# Antibody mutations at a site on an Enterococcus SMI1/KNR4 family protein

This site asks a binder to cover greasy and charged surfaces at once. On the target, an SMI1/KNR4 family protein from Enterococcus, strands bearing hydrophobic and aromatic side chains lie near acidic residues and glycine-containing loops. No binding is measured here: all structures and outcomes are computed.

Target sequence: MRNGMLELTDRVGLDYYFVSLSTEKDSLVIRSLNNYCKPIDKAVKLAEIEELTFGAEGELDFICFDYEEEHYHFIDYGNHLMPFLSDILRPLSVSY

Starting antibody Fv: VH: EVKLQESGPSLVKPSQTLSLTCSVTGDSVTRGIRSWIRQFPGNRLEYMGFVFRKDMTLYNPSLKSRISITRDTSKNQYYLDLNSVTTEDTAVYYCANFDRPYWGQGTTVTVSS VL: DIELTQSPATLSVTPGNSVSISCRASQSDDDDDDDLIVFWYQQKSHESPRLLIKYNDELYSGIPSRFSGSGSGTDFTLSINSVETEDLAVYFCQQINDFIFTFGGGTKLEIK

Predicted complex (target, then binder):
Amino acid sequence: MRNGMLELTDRVGLDYYFVSLSTEKDSLVIRSLNNYCKPIDKAVKLAEIEELTFGAEGELDFICFDYEEEHYHFIDYGNHLMPFLSDILRPLSVSY
Amino acid sequence: EVKLQESGPSLVKPSQTLSLTCSVTGDSVTRGIRSWIRQFPGNRLEYMGFVFRKDMTLYNPSLKSRISITRDTSKNQYYLDLNSVTTEDTAVYYCANFDRPYWGQGTTVTVSS
Amino acid sequence: DIELTQSPATLSVTPGNSVSISCRASQSDDDDDDDLIVFWYQQKSHESPRLLIKYNDELYSGIPSRFSGSGSGTDFTLSINSVETEDLAVYFCQQINDFIFTFGGGTKLEIK
Repeated sequence: MRNGMLELTDRVGLDYYFVSLSTEKDSLVIRSLNNYCKPIDKAVKLAEIEELTFGAEGELDFICFDYEEEHYHFIDYGNHLMPFLSDILRPLSVSY
Repeated sequence: EVKLQESGPSLVKPSQTLSLTCSVTGDSVTRGIRSWIRQFPGNRLEYMGFVFRKDMTLYNPSLKSRISITRDTSKNQYYLDLNSVTTEDTAVYYCANFDRPYWGQGTTVTVSS
Repeated sequence: DIELTQSPATLSVTPGNSVSISCRASQSDDDDDDDLIVFWYQQKSHESPRLLIKYNDELYSGIPSRFSGSGSGTDFTLSINSVETEDLAVYFCQQINDFIFTFGGGTKLEIK
């Protein structure tokens, strides 16, 4: 399980979440970090992830992807979120 | 050279709001995780919260709705507001940048009637 | 929810001897496979903390090589090889896995 920052974009707009990330079978499970944070509870099926991208924004690394018409943008603030998500998402990543 | 400098009152009465300013030089206040940290008598450090890109904030649950951290990009400053203070809020207050570990020199705030 | 326990609370040492300071995380939730990431700080009297060690074992720029960090999982150690009188300070660990960025209670190093 690893904590992260999530920018989530849907049809209505952009929102921000502080999340706890874990895996359950073939899904990435995304839940609010604690009871004080904005609530979120999602399960993303790994096989249905599209447009997986790794990058950097200034000094902070990010991972983003599309799932069910939503854009997920995860930010690594230095707690090794990037290696954690890479291990989960590696079968889906494309090297250029 | 990056510098962080705290400023504000050294004495605040109970029930008032403690308001502090962090002035940032050599870096943009919009970069990094802009934090407030306090140190109680007896050395215990407490991370109070941060403001981060696009004005995301996260606060220590122990401070709940008493705390607000904001910033002003035109002045290159960020701020701490702590409402309804008690003598338990007497501490040295630091501003700090987490991802590049710069700390201010700290400012002592005493809460006393 | 991550609590950090430092031990000992106070440590007295003769200059030239080596010391170790322990930082142990308590985990109360069911997910104990997470590797903690800790930073170590030194705070001398009347100064703000300064960073010594990043990412468990990475010596920060400008810090003397007699300082080192080690450990993984939930148990971490700051070591000072051949303590010098200038090392008189309080030492703190900090976890960076939880957004509260919890500090340990500190260890006071005294010169005997």

Binder residues carry VH or VL, and unprefixed residues belong to the target. Numbering is sequential along each chain. Each candidate is compared with the parent, the best design up to that point.

## VH Arg31Asn/VL Ile96Ser

The predicted effect of VH Arg31Asn/VL Ile96Ser on binding is strongly favorable. In CDR-L3, VL Ile96 only grazes Tyr77, Gly78 and Asn79, whereas serine hydrogen-bonds to the Gly78 backbone. A small hydroxyl plausibly suits this exposed backbone better than a branched hydrocarbon. VH position 31 has no steady contact before or after, but its contribution cannot be excluded. Both mutations are carried forward.

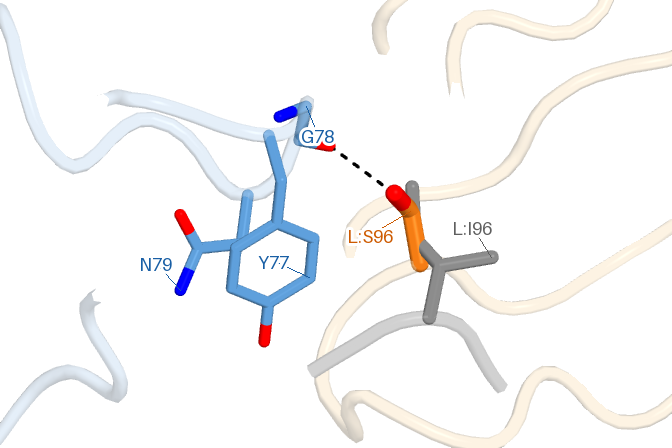
VL Ile96Ser beside Tyr77, Gly78 and Asn79, with the old side chain gray, the new one orange and target residues blue. Throughout, dashed lines are the polar contacts of just the one model drawn; only those that persist from model to model count as bonds in the text.

## VL Ile37Pro/Asn97Tyr

With VL Ile37Pro/Asn97Tyr, the modelled complex weakens greatly. Proline gives up the packing of VL Ile37 on Asn79 and His80 and may distort CDR-L1. VL Tyr97 adds packing on Asn3 and keeps the backbone hydrogen bond there, but loses the one to Tyr77. The bond from VL Ser96 to Gly78 also disappears. The parent is retained.

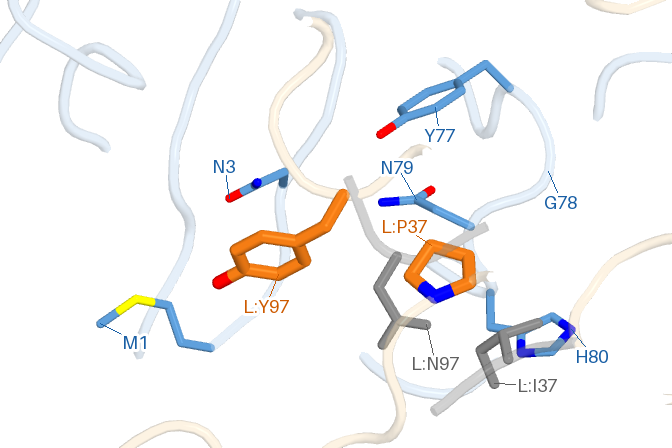
VL Ile37Pro/Asn97Tyr near Asn3, Tyr77, Asn79 and His80.

## VH Arg53Tyr/VL Phe99Leu

When VH Arg53Tyr/VL Phe99Leu is present, the binder's hold is expected to loosen. In CDR-H2, tyrosine packs on Met5, Tyr16, Leu60 and Ile75 but cannot replace the arginine's salt bridge with Glu57. VL Leu99 keeps Phe18, Leu33 and Tyr77 while losing the phenylalanine's reach to Asn3, Gly4 and Met5. The pose also shifts, complicating attribution. Neither mutation is kept.

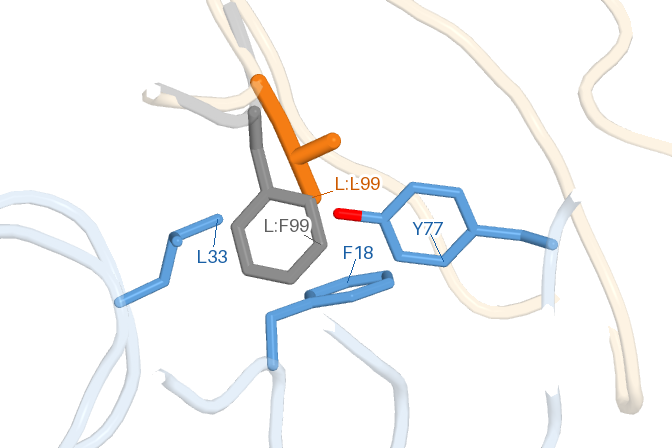
VL Phe99Leu with Phe18, Leu33 and Tyr77, the old binder laid onto the new pose.

## VH Arg100Lys/VL Phe99Pro

Predicted affinity following VH Arg100Lys/VL Phe99Pro is higher. In CDR-H3, the arginine's hydrogen bond to the Tyr77 backbone gives way to lysine packing on Glu59, and VH Arg53 regains a salt bridge with Glu7. VL Pro99 covers Phe18, Leu33 and Tyr77, just as leucine does, so reduced reach alone is unlikely to explain the preceding result. Proline may also stiffen CDR-L3. The pair enters the parent.

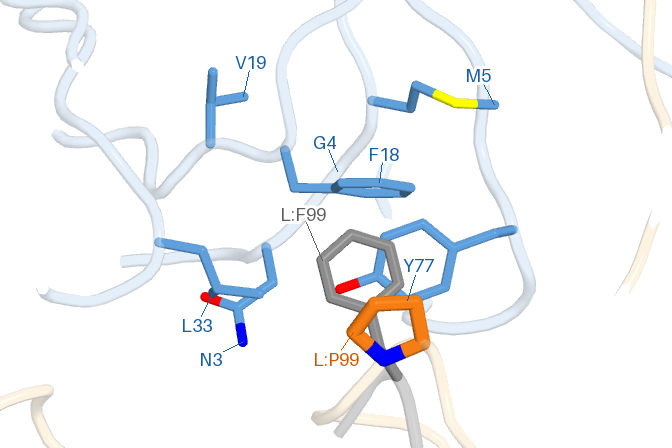
VL Phe99Pro among Asn3, Met5, Phe18, Leu33 and Tyr77.

## VL Asp32Gly/Tyr55Ser

VL Asp32Gly/Tyr55Ser destabilizes the modelled complex. In CDR-L2, VL Tyr55 packs on His80; serine still touches it and adds a hydrogen bond, but offers much less surface. Glycine removes a marginal contact with Met1 and may loosen CDR-L1, where VL Ile37 loses Asn79. The new bond apparently does not compensate, and the parent stands.

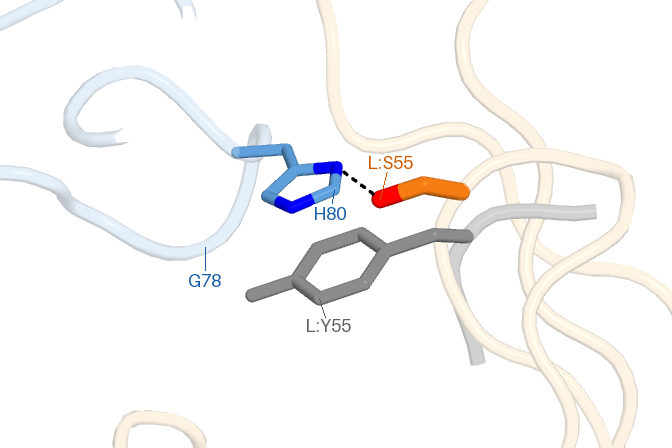
VL Tyr55Ser beside Gly78 and His80.

## VH Ile33Val/VL Asn97Glu

The VH Ile33Val/VL Asn97Glu mutant looks like a large step backward in predicted binding. Valine, shorter by a carbon, loses the packing of VH Ile33 on Tyr77. VL Glu97 keeps the backbone bonds to Asn3 and Tyr77 and adds a hydrogen bond to Asn3. Lost packing or the cost of desolvating a carboxylate could be responsible. Both mutations are dropped.

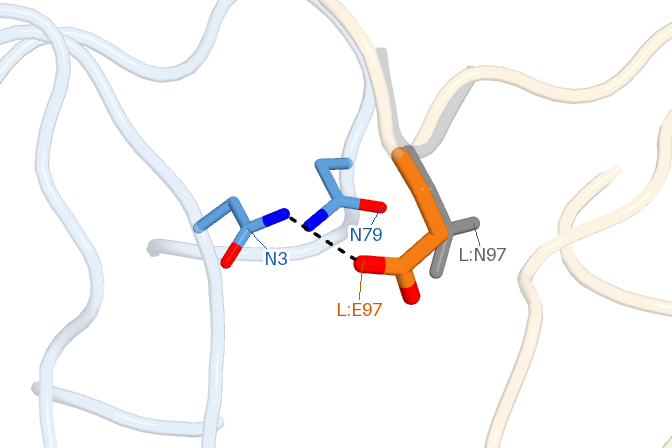
VL Asn97Glu near Asn3 and Asn79.

## VH Tyr102Leu/VL Phe101Lys

The computed effect of VH Tyr102Leu/VL Phe101Lys on binding is detrimental. VL Phe101 packs on Tyr77, whereas lysine hydrogen-bonds to its backbone instead. VH position 102 loses only a faint contact with Glu59. This suggests that Tyr77 prefers a nonpolar neighbor, although the mutations are not separated. The parent is unchanged.

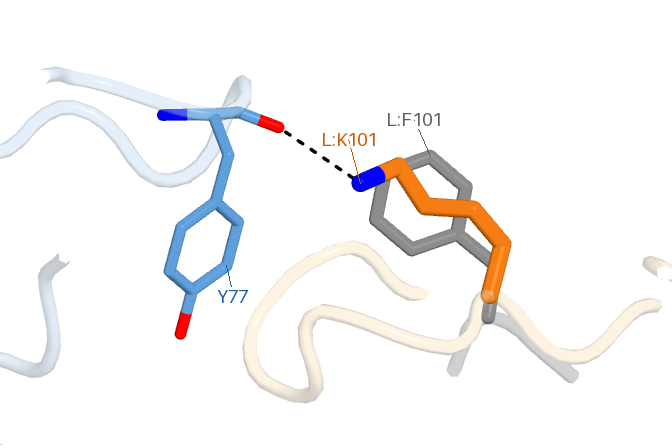
VL Phe101Lys beside Tyr77.

## VH Met56Phe/VL Asn97Tyr

Owing to VH Met56Phe/VL Asn97Tyr, the complex is predicted to strengthen. VH Phe56 meets Met5, Tyr16 and Phe18 as methionine does, but its rigid ring may fit this aromatic patch better. VL Tyr97 preserves the backbone bonds to Asn3 and Tyr77 and adds packing on Asn3 and Leu33. CDR-H1 also gains contacts with Glu57, Gly58 and Glu59.

Both mutations are carried forward. Tyrosine's presence here suggests that VL Ile37Pro drives the earlier loss, though the parents differ.

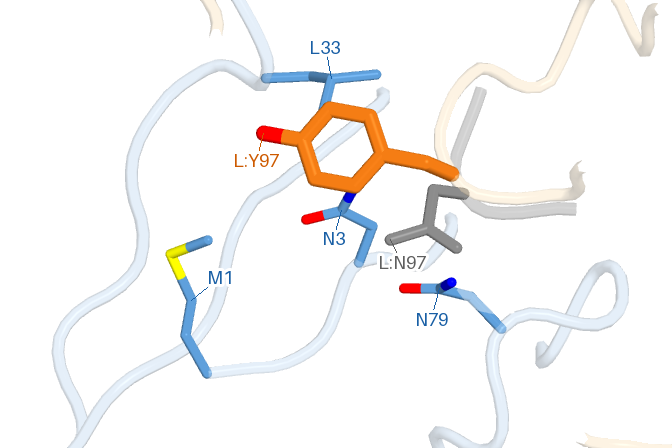
VL Asn97Tyr near Met1, Asn3, Leu33 and Asn79.

## VL Asp29Leu/Ser96Asn

With VL Asp29Leu/Ser96Asn in place, the predicted hold on the target loosens. VL position 29 has no steady contact in either form. VL Asn96 keeps the bond to the Gly78 backbone and also packs on that residue, while CDR-H1 loses contacts with Glu57, Gly58 and Glu59. The larger side chain may nudge the binder out of place. The candidate is set aside.

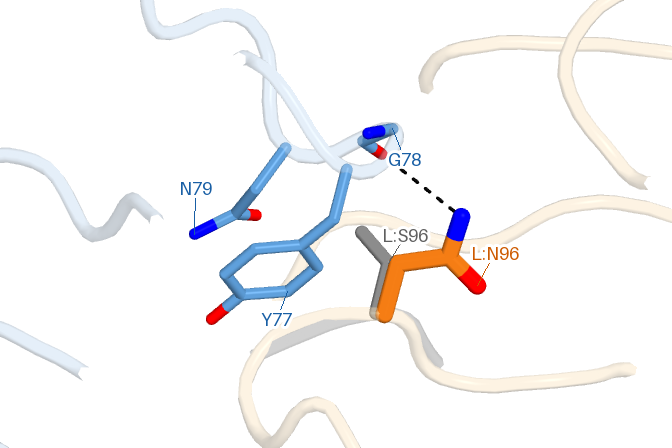
VL Ser96Asn beside Tyr77, Gly78 and Asn79.

## VH Arg53Val/VL Asp98Val

Predicted affinity after VH Arg53Val/VL Asp98Val is far lower, and no reliable binding arrangement emerges. In the parent, VH Arg53 forms a salt bridge with Glu57, a hydrogen bond to His73 and a backbone bond to Tyr16, while VL Asp98 merely brushes Tyr77. Both candidates lacking this arginine fare worse, which points to a need for its charge and reach without proving it. The parent stays.

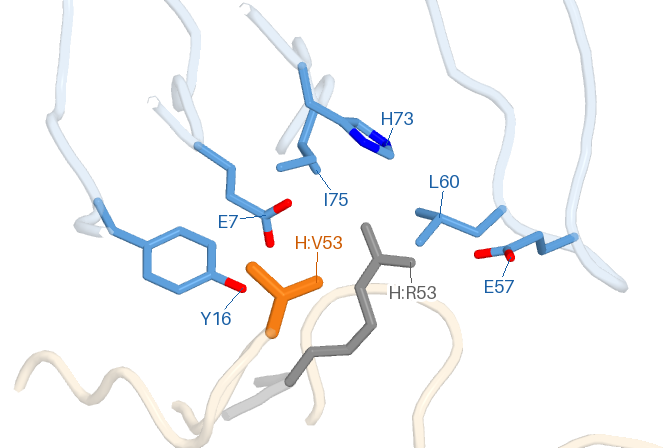
VH Arg53Val, laid onto the parent's pose, near Glu7, Tyr16, Glu57 and His73.

## VH Phe56His/VL Tyr97Leu

VH Phe56His/VL Tyr97Leu is predicted to destabilize the complex severely, leaving its geometry uncertain. Histidine replaces the ring lying on Met5, Tyr16 and Phe18 with a smaller, more polar one. Leucine removes the aromatic side chain that meets Asn3 and Leu33. Either could cost packing, but the new contacts cannot be read. Neither mutation is adopted.

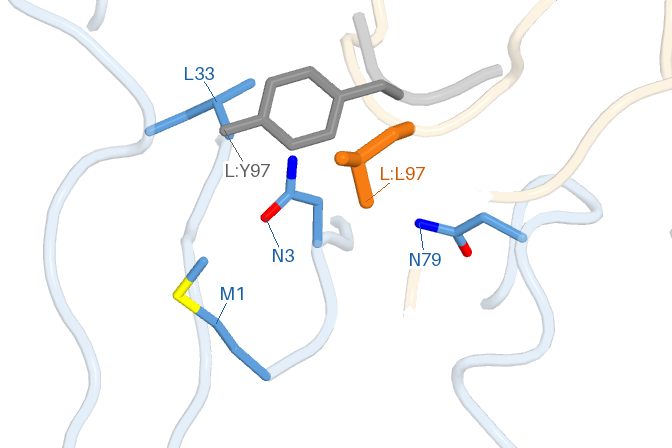
VL Tyr97Leu near Met1, Asn3, Leu33 and Asn79.

## VH Arg34Gly/VL Asp30Ser

The VH Arg34Gly/VL Asp30Ser mutant looks like a setback for modelled binding. VH Arg34 has no steady target contact, and VL Asp30 only skims Tyr36; neither replacement engages the target. Yet VH Asp27 loses Gly58 and Glu59, and VH Lys100 loses a salt bridge with Asp61. An indirect effect on loop support is possible. The parent is retained.

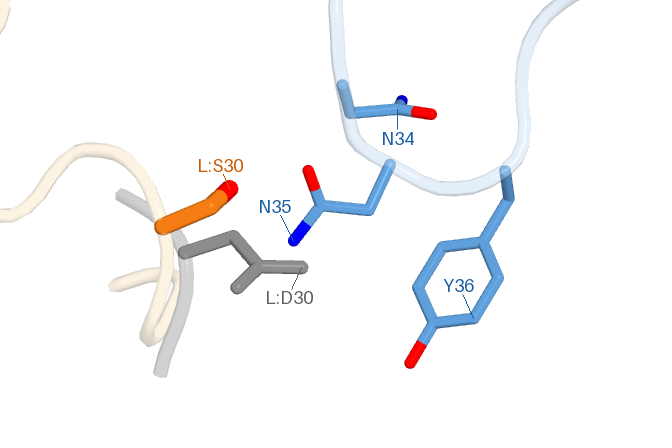
VL Asp30Ser near Asn34, Asn35 and Tyr36.

## VH Asp27Asn

The predicted effect of VH Asp27Asn on binding is about neutral. The aspartate packs on Gly58 and hydrogen-bonds to the Glu59 backbone. Asparagine packs on Glu59 instead, and VH Asn31 gains a backbone bond to that residue. Removing a negative charge beside a glutamate could help, but any benefit appears offset by the rearranged contacts. The parent keeps aspartate.

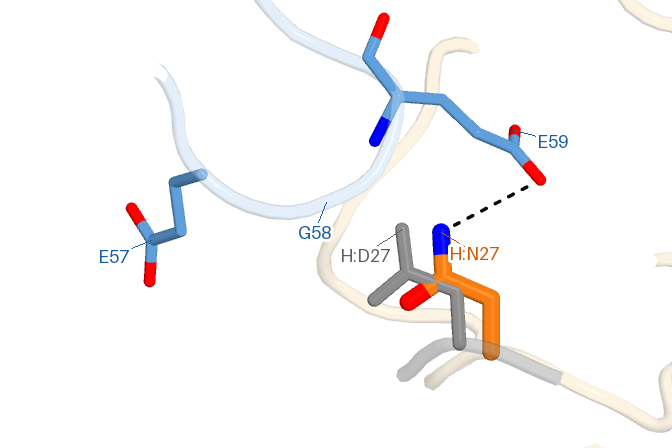
VH Asp27Asn beside Glu57, Gly58 and Glu59.

## VH Gly32Ala

With VH Gly32Ala, the computed complex strengthens. Neither residue contacts the target steadily, but the flanking positions gain: VH Asn31 forms a backbone bond with Leu60, and VH Ile33 packs on Met5. VH Lys100 also bonds to the Glu59 backbone, while VH Arg53 loses His73 and VH Tyr102 loses its bond to Glu59. Alanine probably restricts CDR-H1 to a useful shape. It enters the parent.

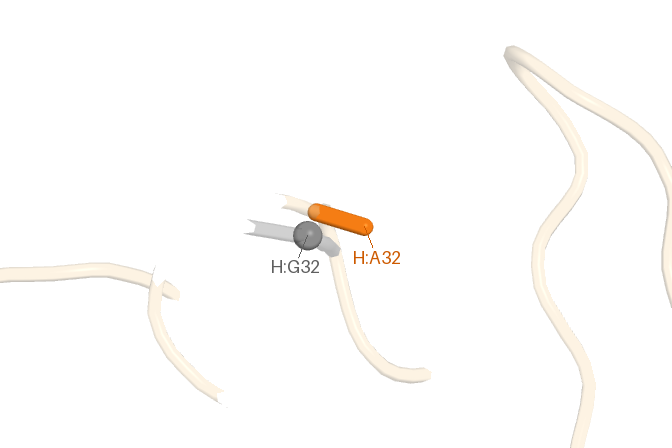
VH Gly32Ala, with no target residue close enough to be drawn.

## VL Ser96Thr

When VL Ser96Thr is present, the binder's hold is expected to loosen sharply. Threonine keeps the bond to the Gly78 backbone and adds packing on Gly78, as does VL Phe39. These contacts do not explain the loss. Since the isoleucine and asparagine designs also trail their serine counterparts, limited room is a reasonable inference, although only threonine is tested alone. Serine stays.

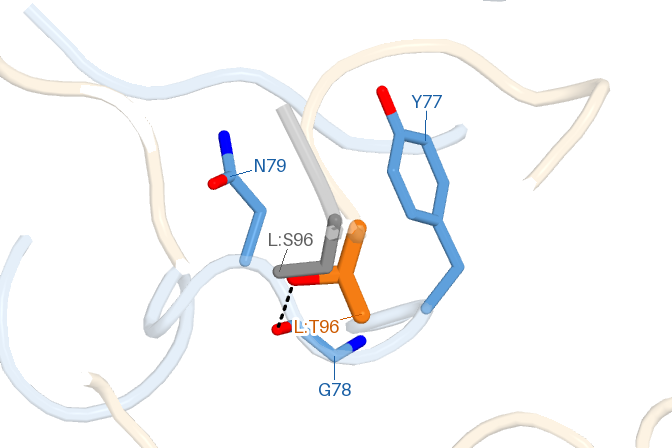
VL Ser96Thr beside Tyr77, Gly78 and Asn79.

## VH Phe52His/VL Tyr97Lys

Modelled affinity following VH Phe52His/VL Tyr97Lys is much lower. VH Phe52 spans Met5, Tyr16, Leu60 and Ile75, whereas histidine retains only Tyr16, suggesting a poor match to this hydrophobic surface. VL Lys97 keeps the backbone bonds to Asn3 and Tyr77 but loses the packing on Asn3. CDR-H1 contacts with Glu57, Gly58 and Glu59 also fall away. Both mutations are discarded.

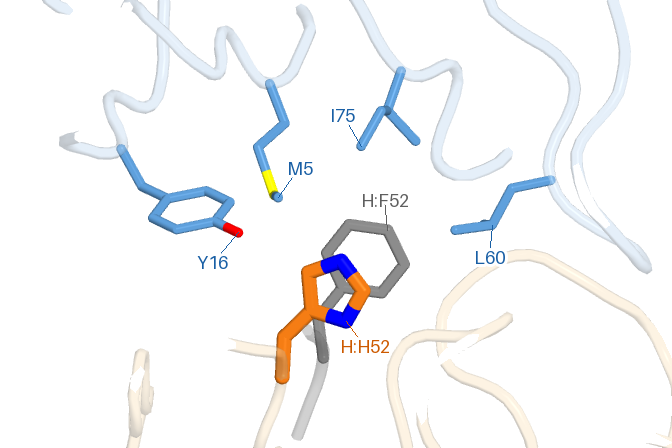
VH Phe52His among Met5, Tyr16, Leu60 and Ile75.

## VH Phe52Lys/Lys100Asn

VH Phe52Lys/Lys100Asn is predicted to destabilize the complex greatly, and the binder cannot be placed with confidence. Lysine brings a charge to the position that faces Met5, Tyr16, Leu60 and Ile75. Asparagine removes the charge with which VH Lys100 pairs with Asp61, and shortens a side chain that also contacts Glu59. Either mismatch could account for the result. The parent stands.

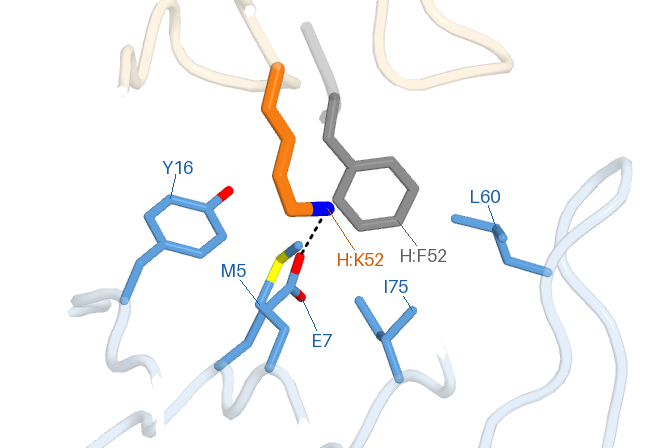
VH Phe52Lys among Met5, Glu7, Tyr16, Leu60 and Ile75.

## The resulting design and the target's preferences

The best design carries VH Arg31Asn/Gly32Ala/Met56Phe/Arg100Lys and VL Ile96Ser/Asn97Tyr/Phe99Pro. Its predicted binding is far better than that of the starting Fv, and its interface is modelled with confidence.

Final sequence: VH: EVKLQESGPSLVKPSQTLSLTCSVTGDSVTNAIRSWIRQFPGNRLEYMGFVFRKDFTLYNPSLKSRISITRDTSKNQYYLDLNSVTTEDTAVYYCANFDKPYWGQGTTVTVSS VL: DIELTQSPATLSVTPGNSVSISCRASQSDDDDDDDLIVFWYQQKSHESPRLLIKYNDELYSGIPSRFSGSGSGTDFTLSINSVETEDLAVYFCQQSYDPIFTFGGGTKLEIK

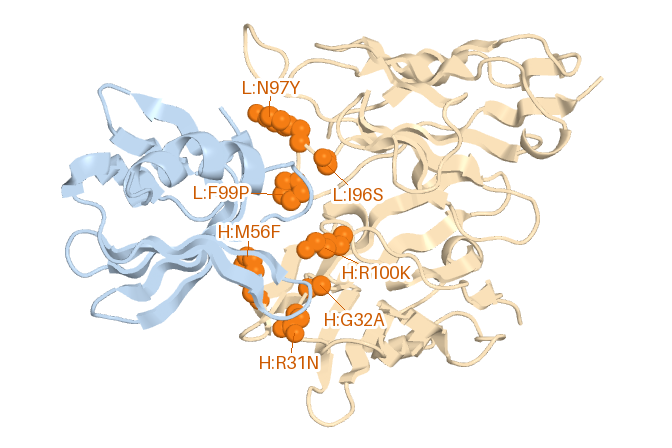
The whole final complex, with the target pale blue, the binder pale orange and side chains that differ from the start as orange spheres.

The predictions favor nonpolar cover for Met5, Tyr16, Phe18, Leu60 and Ile75, supplied chiefly by VH Phe52 and Phe56, with VH Phe50 and Leu58 also on Phe18. Tyr77 is enclosed by VH Ile33, VL Pro99 and VL Phe101. Long cationic side chains suit the acidic residues, with VH Arg53 meeting Glu57 and VH Lys100 meeting Asp61.

Along the Tyr77 to His80 loop, the favored designs have a small hydroxyl at VL position 96 for the Gly78 backbone, with VL Ile37 on Asn79 and VL Tyr55 on His80. VL Tyr97 combines backbone bonds to Asn3 and Tyr77 with packing on Asn3. In CDR-H1, alanine is preferred to glycine at VH position 32, apparently helping VH Asn31 lie along the backbone of Glu57 and Leu60.

The predictions disfavor polar replacements for the hydrophobic residues, loss of the paired positive charges, proline at VL position 37 and side chains larger than serine at VL position 96. Most of these preferences rest on paired mutations and remain tentative. The best-isolated are alanine over glycine at VH position 32 and serine over threonine at VL position 96.